The target is dihydrofolate reductase from Agromyces sp. Leaf222.

Target sequence: MGLVWAEAEGGVIGRDGGMPWHVPEDLAHFKAVTLGAPVVMGRKTWDSLNPRFRPLPGRRNVVVTRQAGWAVEGADAAASVDEALALVGDVDRVWVIGGSELFGSTLALADRLEVTELRHADGAFRPADGDVLAPPVGPEFEPTRGDEHTSASGIRYRFVTYRRP

Starting nanobody, numbered sequentially along the chain: QVQLVESGGGLVQPGGRLRLSCAASGFNFNAYLMQWYRQSPGTERELVAAISPGGSTTDYGDSVKGRFTISRDNAKTTVYLEMNSLKPEDTATYYCSASNRFQEYWGRGTQVTVSS

Here is the predicted structure of the unmutated complex.
Amino acid sequence: MGLVWAEAEGGVIGRDGGMPWHVPEDLAHFKAVTLGAPVVMGRKTWDSLNPRFRPLPGRRNVVVTRQAGWAVEGADAAASVDEALALVGDVDRVWVIGGSELFGSTLALADRLEVTELRHADGAFRPADGDVLAPPVGPEFEPTRGDEHTSASGIRYRFVTYRRP
Amino acid sequence: QVQLVESGGGLVQPGGRLRLSCAASGFNFNAYLMQWYRQSPGTERELVAAISPGGSTTDYGDSVKGRFTISRDNAKTTVYLEMNSLKPEDTATYYCSASNRFQEYWGRGTQVTVSS
């Protein structure tokens, strides 16, 4: 099981009802990492997808929620992460794509994290009150850090793969 | 259908001003980052301005900082770009964009020409 997210300095993954940045290269990276594999998400993440363009194409979509009777066209519903994993069955890779609570509860089960690290030159993306944060990644994960690049929007980014040794 | 429709472009003299609008429909607008990009012939598309879903955080390209202001009206699902002190180098096609972590959408663009 893998987790995939993008974070700004200090672990910020959400602000003000969504993400305050866009890095087209990260969108492309997310598609490349997840395409062809089942994706597992919380209900808020499912709700953030445009209804016309959900489920995310080319991927089995599984939504984890404790709401009784929750069901939607295009996704499998699961009451827990364990149920979600049982639904997808014996597959090579499953990706958890958000949100923060689901990342926190699944980190211990993950063998691979695909993290995009972002920063803005003037520090605009540093943590603020009310921000949504990524779970802390501990020393049990060994990072492989890619080169830093600059997006067309001036945001600096790099891709980091974390693996359990 | 997702639609992003830019308007308010045109011909203006140096030092003038314009207000661009982008009317959005077909998606949950309040959950999306809204951006303005521009592109001149022979150049790559560049960020002009960005505004967070709730409107509390804005960002600007260095060349427009202090002259342009982005804003959004979530009730009208519309994003705006106030363009002041326009220069010939601001001449470009201006594109409205909506994005989140998983999806992005683009308008067709509106032409802004700054010339005497």
């Amino acid at each position: 099981m893998g987790l995939v997210w993008a974070e700004a300095e200090g672990g910020v993954i959400g602000r003000d009802g969504g993400m305050p940045w866009h890095v087209p290269e990260d969108l492309a990276h997310f598609k490349a990492v997840t395409l062809g594999a089942p994706v597992v998400m919380g209900r808020k993440t499912w709700d953030s997808l445009n209804p016309r363009f959900r489920p995310l194409p080319g991927r089995r979509n599984v939504v984890v929620t404790r709401q009784a009777g929750w069901a939607v066209e295009g996704a499998d519903a699961a009451a827990s992460v364990d149920e979600a994993l049982a639904l997808v069955g014996d597959v090579d890779r499953v990706w958890v794509i958000g949100g923060s609570e689901l990342f926190g509860s699944t980190l211990a089960l993950a063998d691979r994290l695909e993290v995009t690290e972002l920063r803005h030159a003037d520090g605009a993306f540093r943590p603020a009150d009310g921000d949504v944060l990524a779970p802390p990644v501990g020393p049990e994960f060994e990072p492989t850090r890619g080169d830093e690049h600059t997006s067309a929007s001036g945001i600096r980014y790099r891709f980091v793969t974390y693996r359990r040794p | 259908q997702v639609q992003l429709v830019e308007s308010g472009g045109g011909l203006v003299q140096p030092g003038g001003r314009l207000r661009l609008s982008c009317a959005a429909s077909g998606f949950n607008f309040n959950a999306y980052l809204m951006q303005w990009y521009r592109q001149s012939p022979g150049t790559e598309r560049e960020l002009v301005a960005a505004i967070s879903p709730g409107g509390s955080t804005t960002d600007y390209g260095d060349s427009v900082k202090g002259r342009f202001t982005i804003s959004r009206d979530n009730a009208k699902t519309t994003v705006y770009l106030e363009m002041n002190s326009l220069k010939p180098e601001d001449t470009a096609t201006y594109y409205c964009s909506a994005s989140n972590r998983f999806q992005e959408y683009w308008g067709r663009g509106t032409q802004v020409t700054v010339s005497s």

All structures and outcomes here are computed predictions, not measurements, and real binding may differ.

## Step 1: Y32N and L33N

Problem: What do two asparagines do in the binder's CDR1?

Solution: Predicted affinity rises sharply, and this variant becomes the parent sequence. Y32 only grazed the target, and N32 makes no steady contact. L33 rested on target P20, W21 and H22; N33 keeps H22 and hydrogen-bonds to the backbone of M19 and W21. An amide plausibly suits this exposed loop backbone, though neither substitution is tested alone.

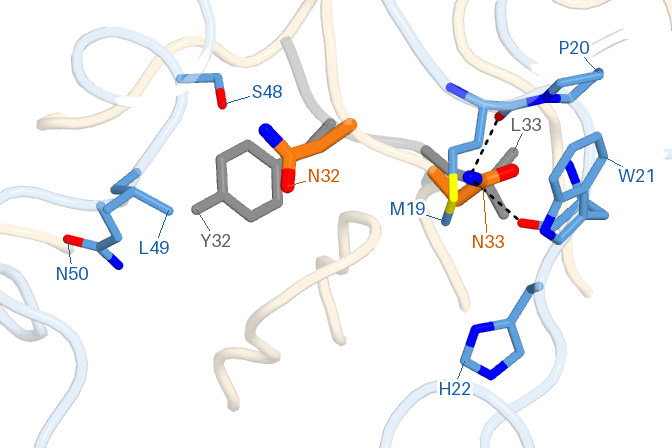
L33N and Y32N near target M19–H22 and S48–N50, with old side chains gray, new ones orange and target residues blue. In every panel, a dashed line is a polar contact in that particular model; the text goes by what most predictions agree on, which may be fewer bonds.

## Step 2: E104M and Y105I

Problem: How does CDR3 respond to two nonpolar replacements?

Solution: Predicted affinity rises, and both are carried forward. M104 lies against target H22, whereas E104 touched L27. I105 gives up tyrosine's hydrogen bond to the target's N50 backbone but still contacts N50 and F53. Binder V2 also gains contacts with target P51 and R52, so the pair may let this edge settle closer.

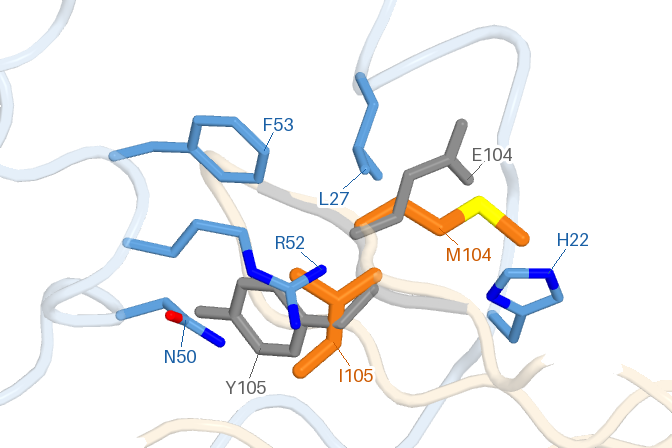
E104M and Y105I beside target H22, L27, N50 and F53.

## Step 3: G54P and R101F

Problem: What follows from proline in CDR2 and phenylalanine in CDR3?

Solution: Predicted affinity falls steeply. Binder position 54 has little contact either way. R101 nestles against target W5, A6, M19 and F30 and forms a salt bridge with D26. F101 loses both F30 and the bridge, a likely cost, though proline may also strain CDR2.

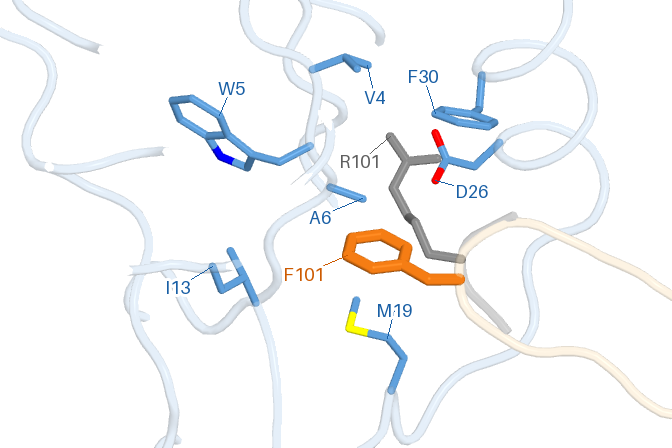
R101F among target W5, A6, M19, D26 and F30.

## Step 4: S52F and N100F

Problem: What if two small polar residues become aromatic?

Solution: There is a large fall in predicted affinity. In the parent sequence, CDR2's S52 touches target P20, and CDR3's N100 hydrogen-bonds to the backbone of target S48. The variant cannot be placed reliably, so crowding by the rings is only a guess.

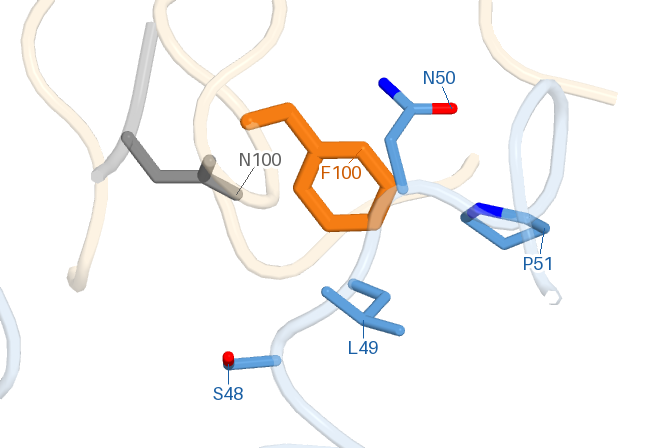
N100F, overlaid on the parent's pose, near target S48–P51.

## Step 5: G26D and R101T

Problem: How do aspartate in CDR1 and threonine in CDR3 fare?

Solution: Predicted affinity falls. Binder position 26 just brushes target P51 before and after, while contacts shift at the binder's N-terminus. Of arginine's target partners, T101 retains only M19. It is probably too short to fill the pocket, and has no charge to pair with target D26.

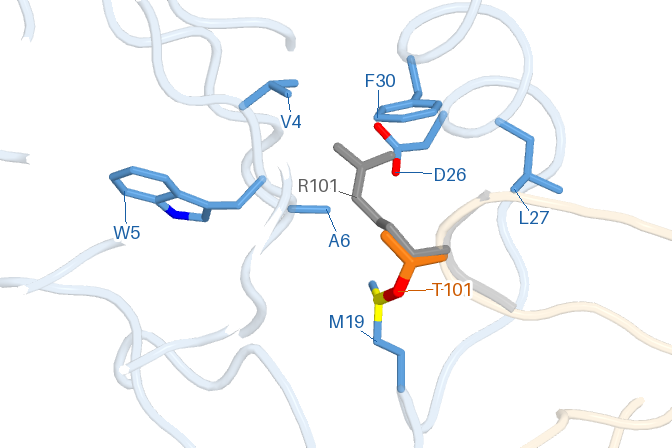
R101T with target W5, M19, D26 and F30.

## Step 6: S99A and M104W

Problem: What happens when CDR3 loses a hydroxyl and gains an indole?

Solution: The pair sends predicted affinity sharply down. A99 cannot make serine's hydrogen bond to target H22. W104 keeps methionine's contact with that histidine and adds target P24. The missing bond, the extra bulk or both could be responsible.

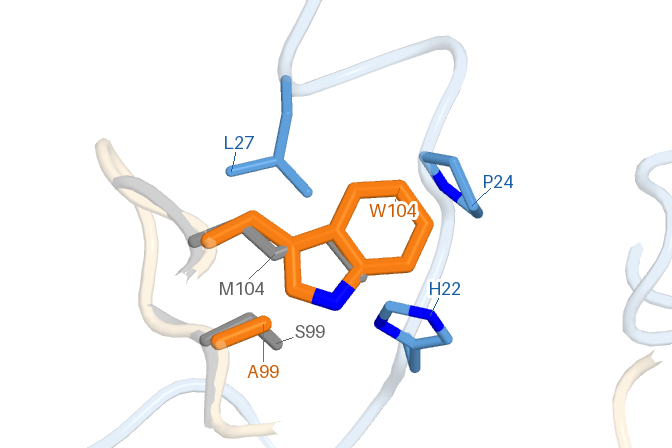
S99A and M104W around target H22, P24 and L27.

## Step 7: N33L and I105Y

Problem: What does restoring two starting residues do?

Solution: Predicted affinity falls a long way. L33 still touches target W21 and H22 but loses both hydrogen bonds to the target backbone. Y105 gains one to target N50, yet binder V2 loses its hold on N50–R52. Either loss could outweigh the new bond.

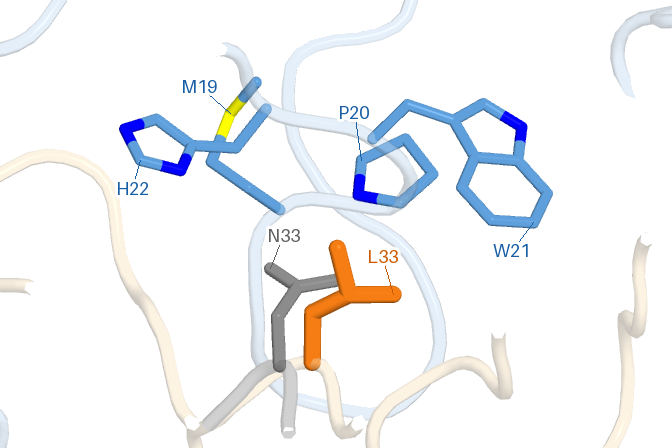
N33L against target M19–H22.

## Step 8: S56P and F102M

Problem: What comes of proline in CDR2 and methionine in CDR3?

Solution: Predicted affinity falls. Binder position 56 has no lasting contact in either form. F102 sits among target F30, T45, L49 and I97; M102 reaches all four, plus L56. The contacts alone do not explain the drop, though a rigid ring may fill this hydrophobic pocket better than a flexible chain.

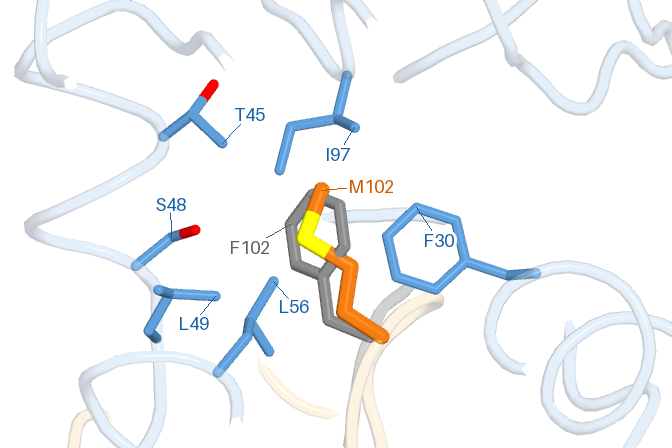
F102M among target F30, T45, L49, L56 and I97.

## Step 9: A31G and R101F

Problem: How does phenylalanine at 101 behave alongside glycine in CDR1?

Solution: The result is a fall in predicted affinity. Binder position 31 skims target G17 and G18 either way. F101 now keeps all of arginine's packing partners and adds target V4, but lacks the D26 salt bridge. This suggests that packing cannot replace the charge pair.

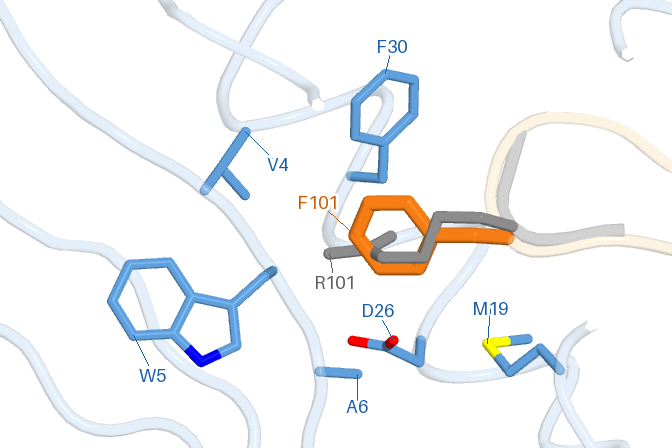
R101F beside target V4–A6, M19, D26 and F30.

## Step 10: G26K and P53E

Problem: What do new charges in CDR1 and CDR2 bring?

Solution: Predicted affinity drops heavily. K26, like glycine, hardly meets target P51. Binder P53 lay against target M19, whereas E53 contacts G18 and hydrogen-bonds to its backbone. Losing proline's rigidity may matter, as may the loss of binder V2's contacts.

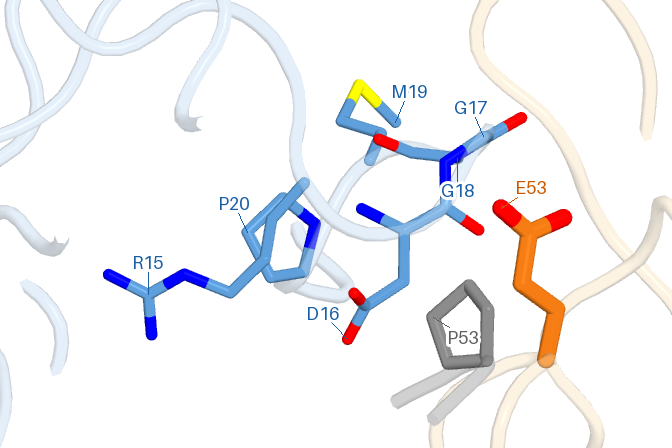
P53E along target R15–P20.

## Step 11: A31G and T57I

Problem: What if glycine in CDR1 is paired with isoleucine in CDR2?

Solution: Predicted affinity rises, and both join the parent sequence. G31 remains at the fringe of the interface. T57 only grazed target P20 and F125, while I57 settles against A124 and F125. This nonpolar contact is the likelier explanation, although the substitution is not isolated.

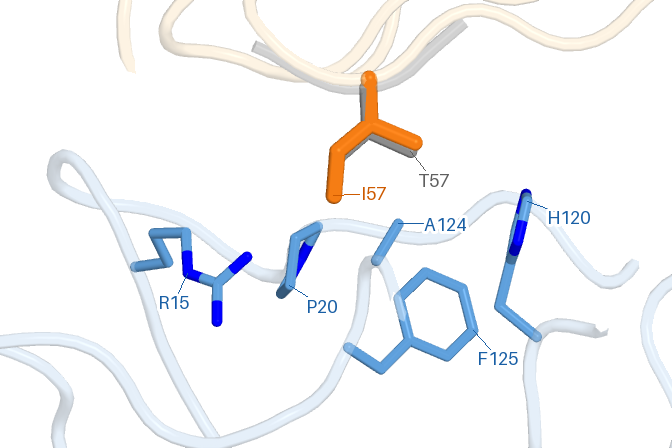
T57I near target P20, A124 and F125.

## Step 12: Q35G and Q103S

Problem: What is the effect of shrinking two glutamines?

Solution: Predicted affinity falls. In CDR1, G35 loses the hydrogen bond and packing with target H22. In CDR3, Q103 lay along target L49, N50, F53 and L56 and bonded to the N50 and F53 backbone; S103 merely touches F53. Both sites probably benefit from glutamine's reach.

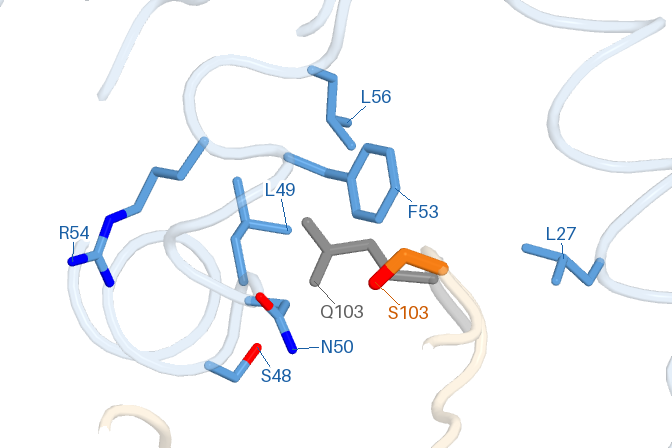
Q103S beside target L49, N50, F53 and L56.

## Step 13: F27L and F102I

Problem: How do aliphatic side chains compare with two phenylalanines?

Solution: A steep fall in predicted affinity follows. In CDR1, L27 loses a faint contact with target N50 and P51. I102 keeps target F30 and L49 and gains L56, but loses T45 and I97. As with methionine, the pocket may prefer a flat ring.

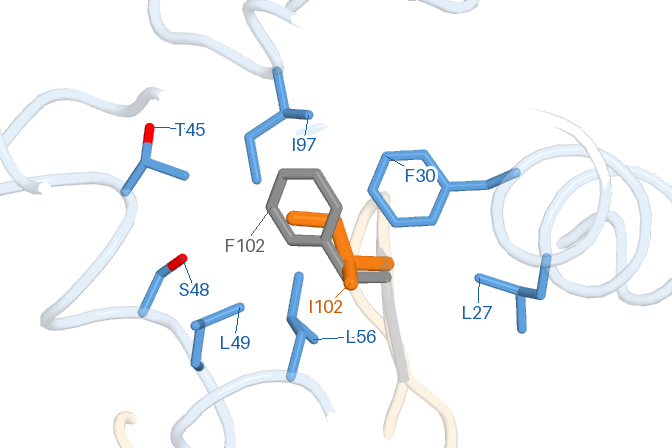
F102I among target F30, T45, L49, L56 and I97.

## Step 14: D59Y and S99H

Problem: What do larger, ring-bearing residues do in CDR2 and CDR3?

Solution: Predicted affinity falls sharply. In the parent sequence, D59 hydrogen-bonds to target H120 and touches S153, while binder S99 bonds to target H22. Rings might disrupt these close pairings, but the variant has no dependable modelled position to confirm it.

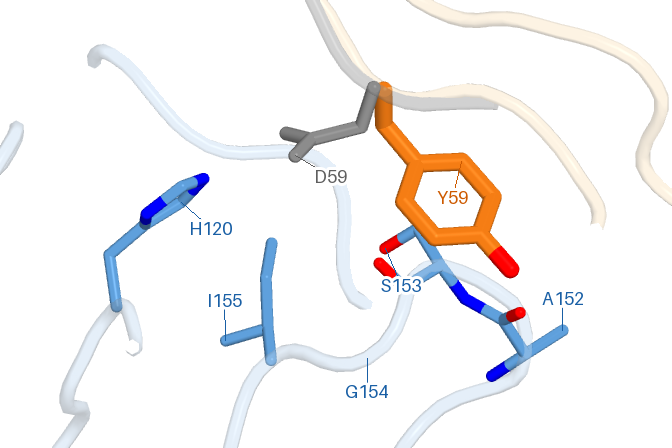
D59Y, overlaid on the parent's pose, near target H120 and S153.

## Step 15: N30S and I105Y

Problem: How does tyrosine at 105 fare with serine in CDR1?

Solution: The fall in predicted affinity is large. Binder position 30 still grazes target D16, and Y105 touches target N50 and F53 as isoleucine did. These contacts leave the drop unexplained, though binder L47 and M104 lose target A152 and L27, respectively, hinting at a wider shift.

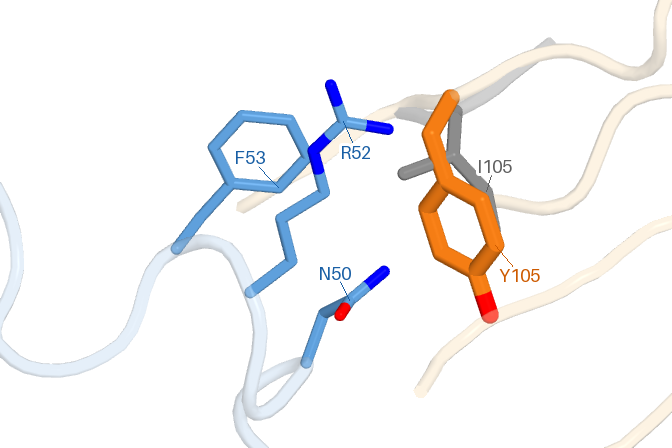
I105Y beside target N50, R52 and F53.

## Step 16: Q35E and Q103F

Problem: What if one glutamine turns acidic and the other aromatic?

Solution: Predicted affinity falls. E35 preserves the contacts with target H22, though it adds a charge. F103 still lies on target L49, N50 and F53, but loses L56 and both backbone hydrogen bonds. As with serine, the missing amide is a plausible cause.

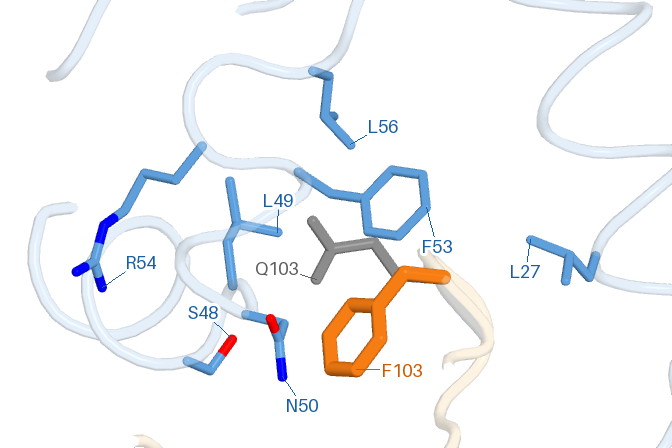
Q103F with target L49, N50, F53 and L56.

## What this target wants

The best design comes from step 11 and carries A31G, Y32N, L33N, T57I, E104M and Y105I. Its predicted affinity is far above the starting nanobody's, and its interface is modelled with confidence.

Final sequence: QVQLVESGGGLVQPGGRLRLSCAASGFNFNGNNMQWYRQSPGTERELVAAISPGGSITDYGDSVKGRFTISRDNAKTTVYLEMNSLKPEDTATYYCSASNRFQMIWGRGTQVTVSS

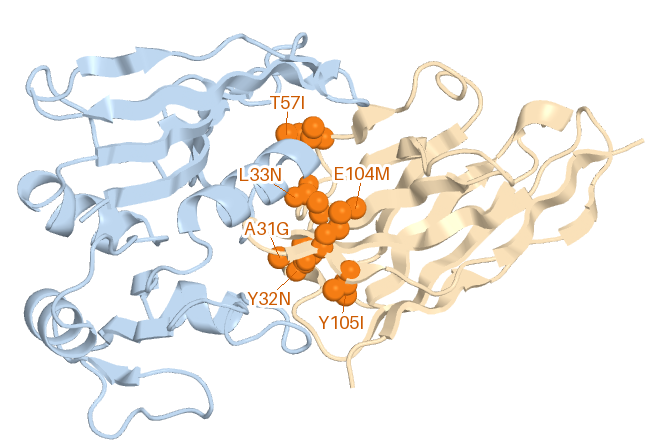
The final complex, with the target pale blue, the binder pale orange and side chains that differ from the start as orange spheres.

Because substitutions come in pairs, preferences at single positions are inferences. The predictions favor a CDR3 with arginine at 101 to pair with target D26, phenylalanine at 102 for the pocket around target F30 and I97, and glutamine at 103 to bond to the target backbone at N50 and F53.

Around target M19–H22, they favor hydrogen bonding from binder N33, Q35 and S99. Binder D59 and N100 add polar links to target H120 and S48. Nonpolar, nonaromatic side chains suit the edges: I57 on target A124 and F125, M104 on target H22 and L27, and I105 on target N50 and F53.

The predictions disfavor removing the charge at binder position 101, the ring at 102 or the amides at 33 and 103. They also lean against replacing binder P53 with glutamate, or placing bulky rings at 52, 59, 99, 100, 104 and 105.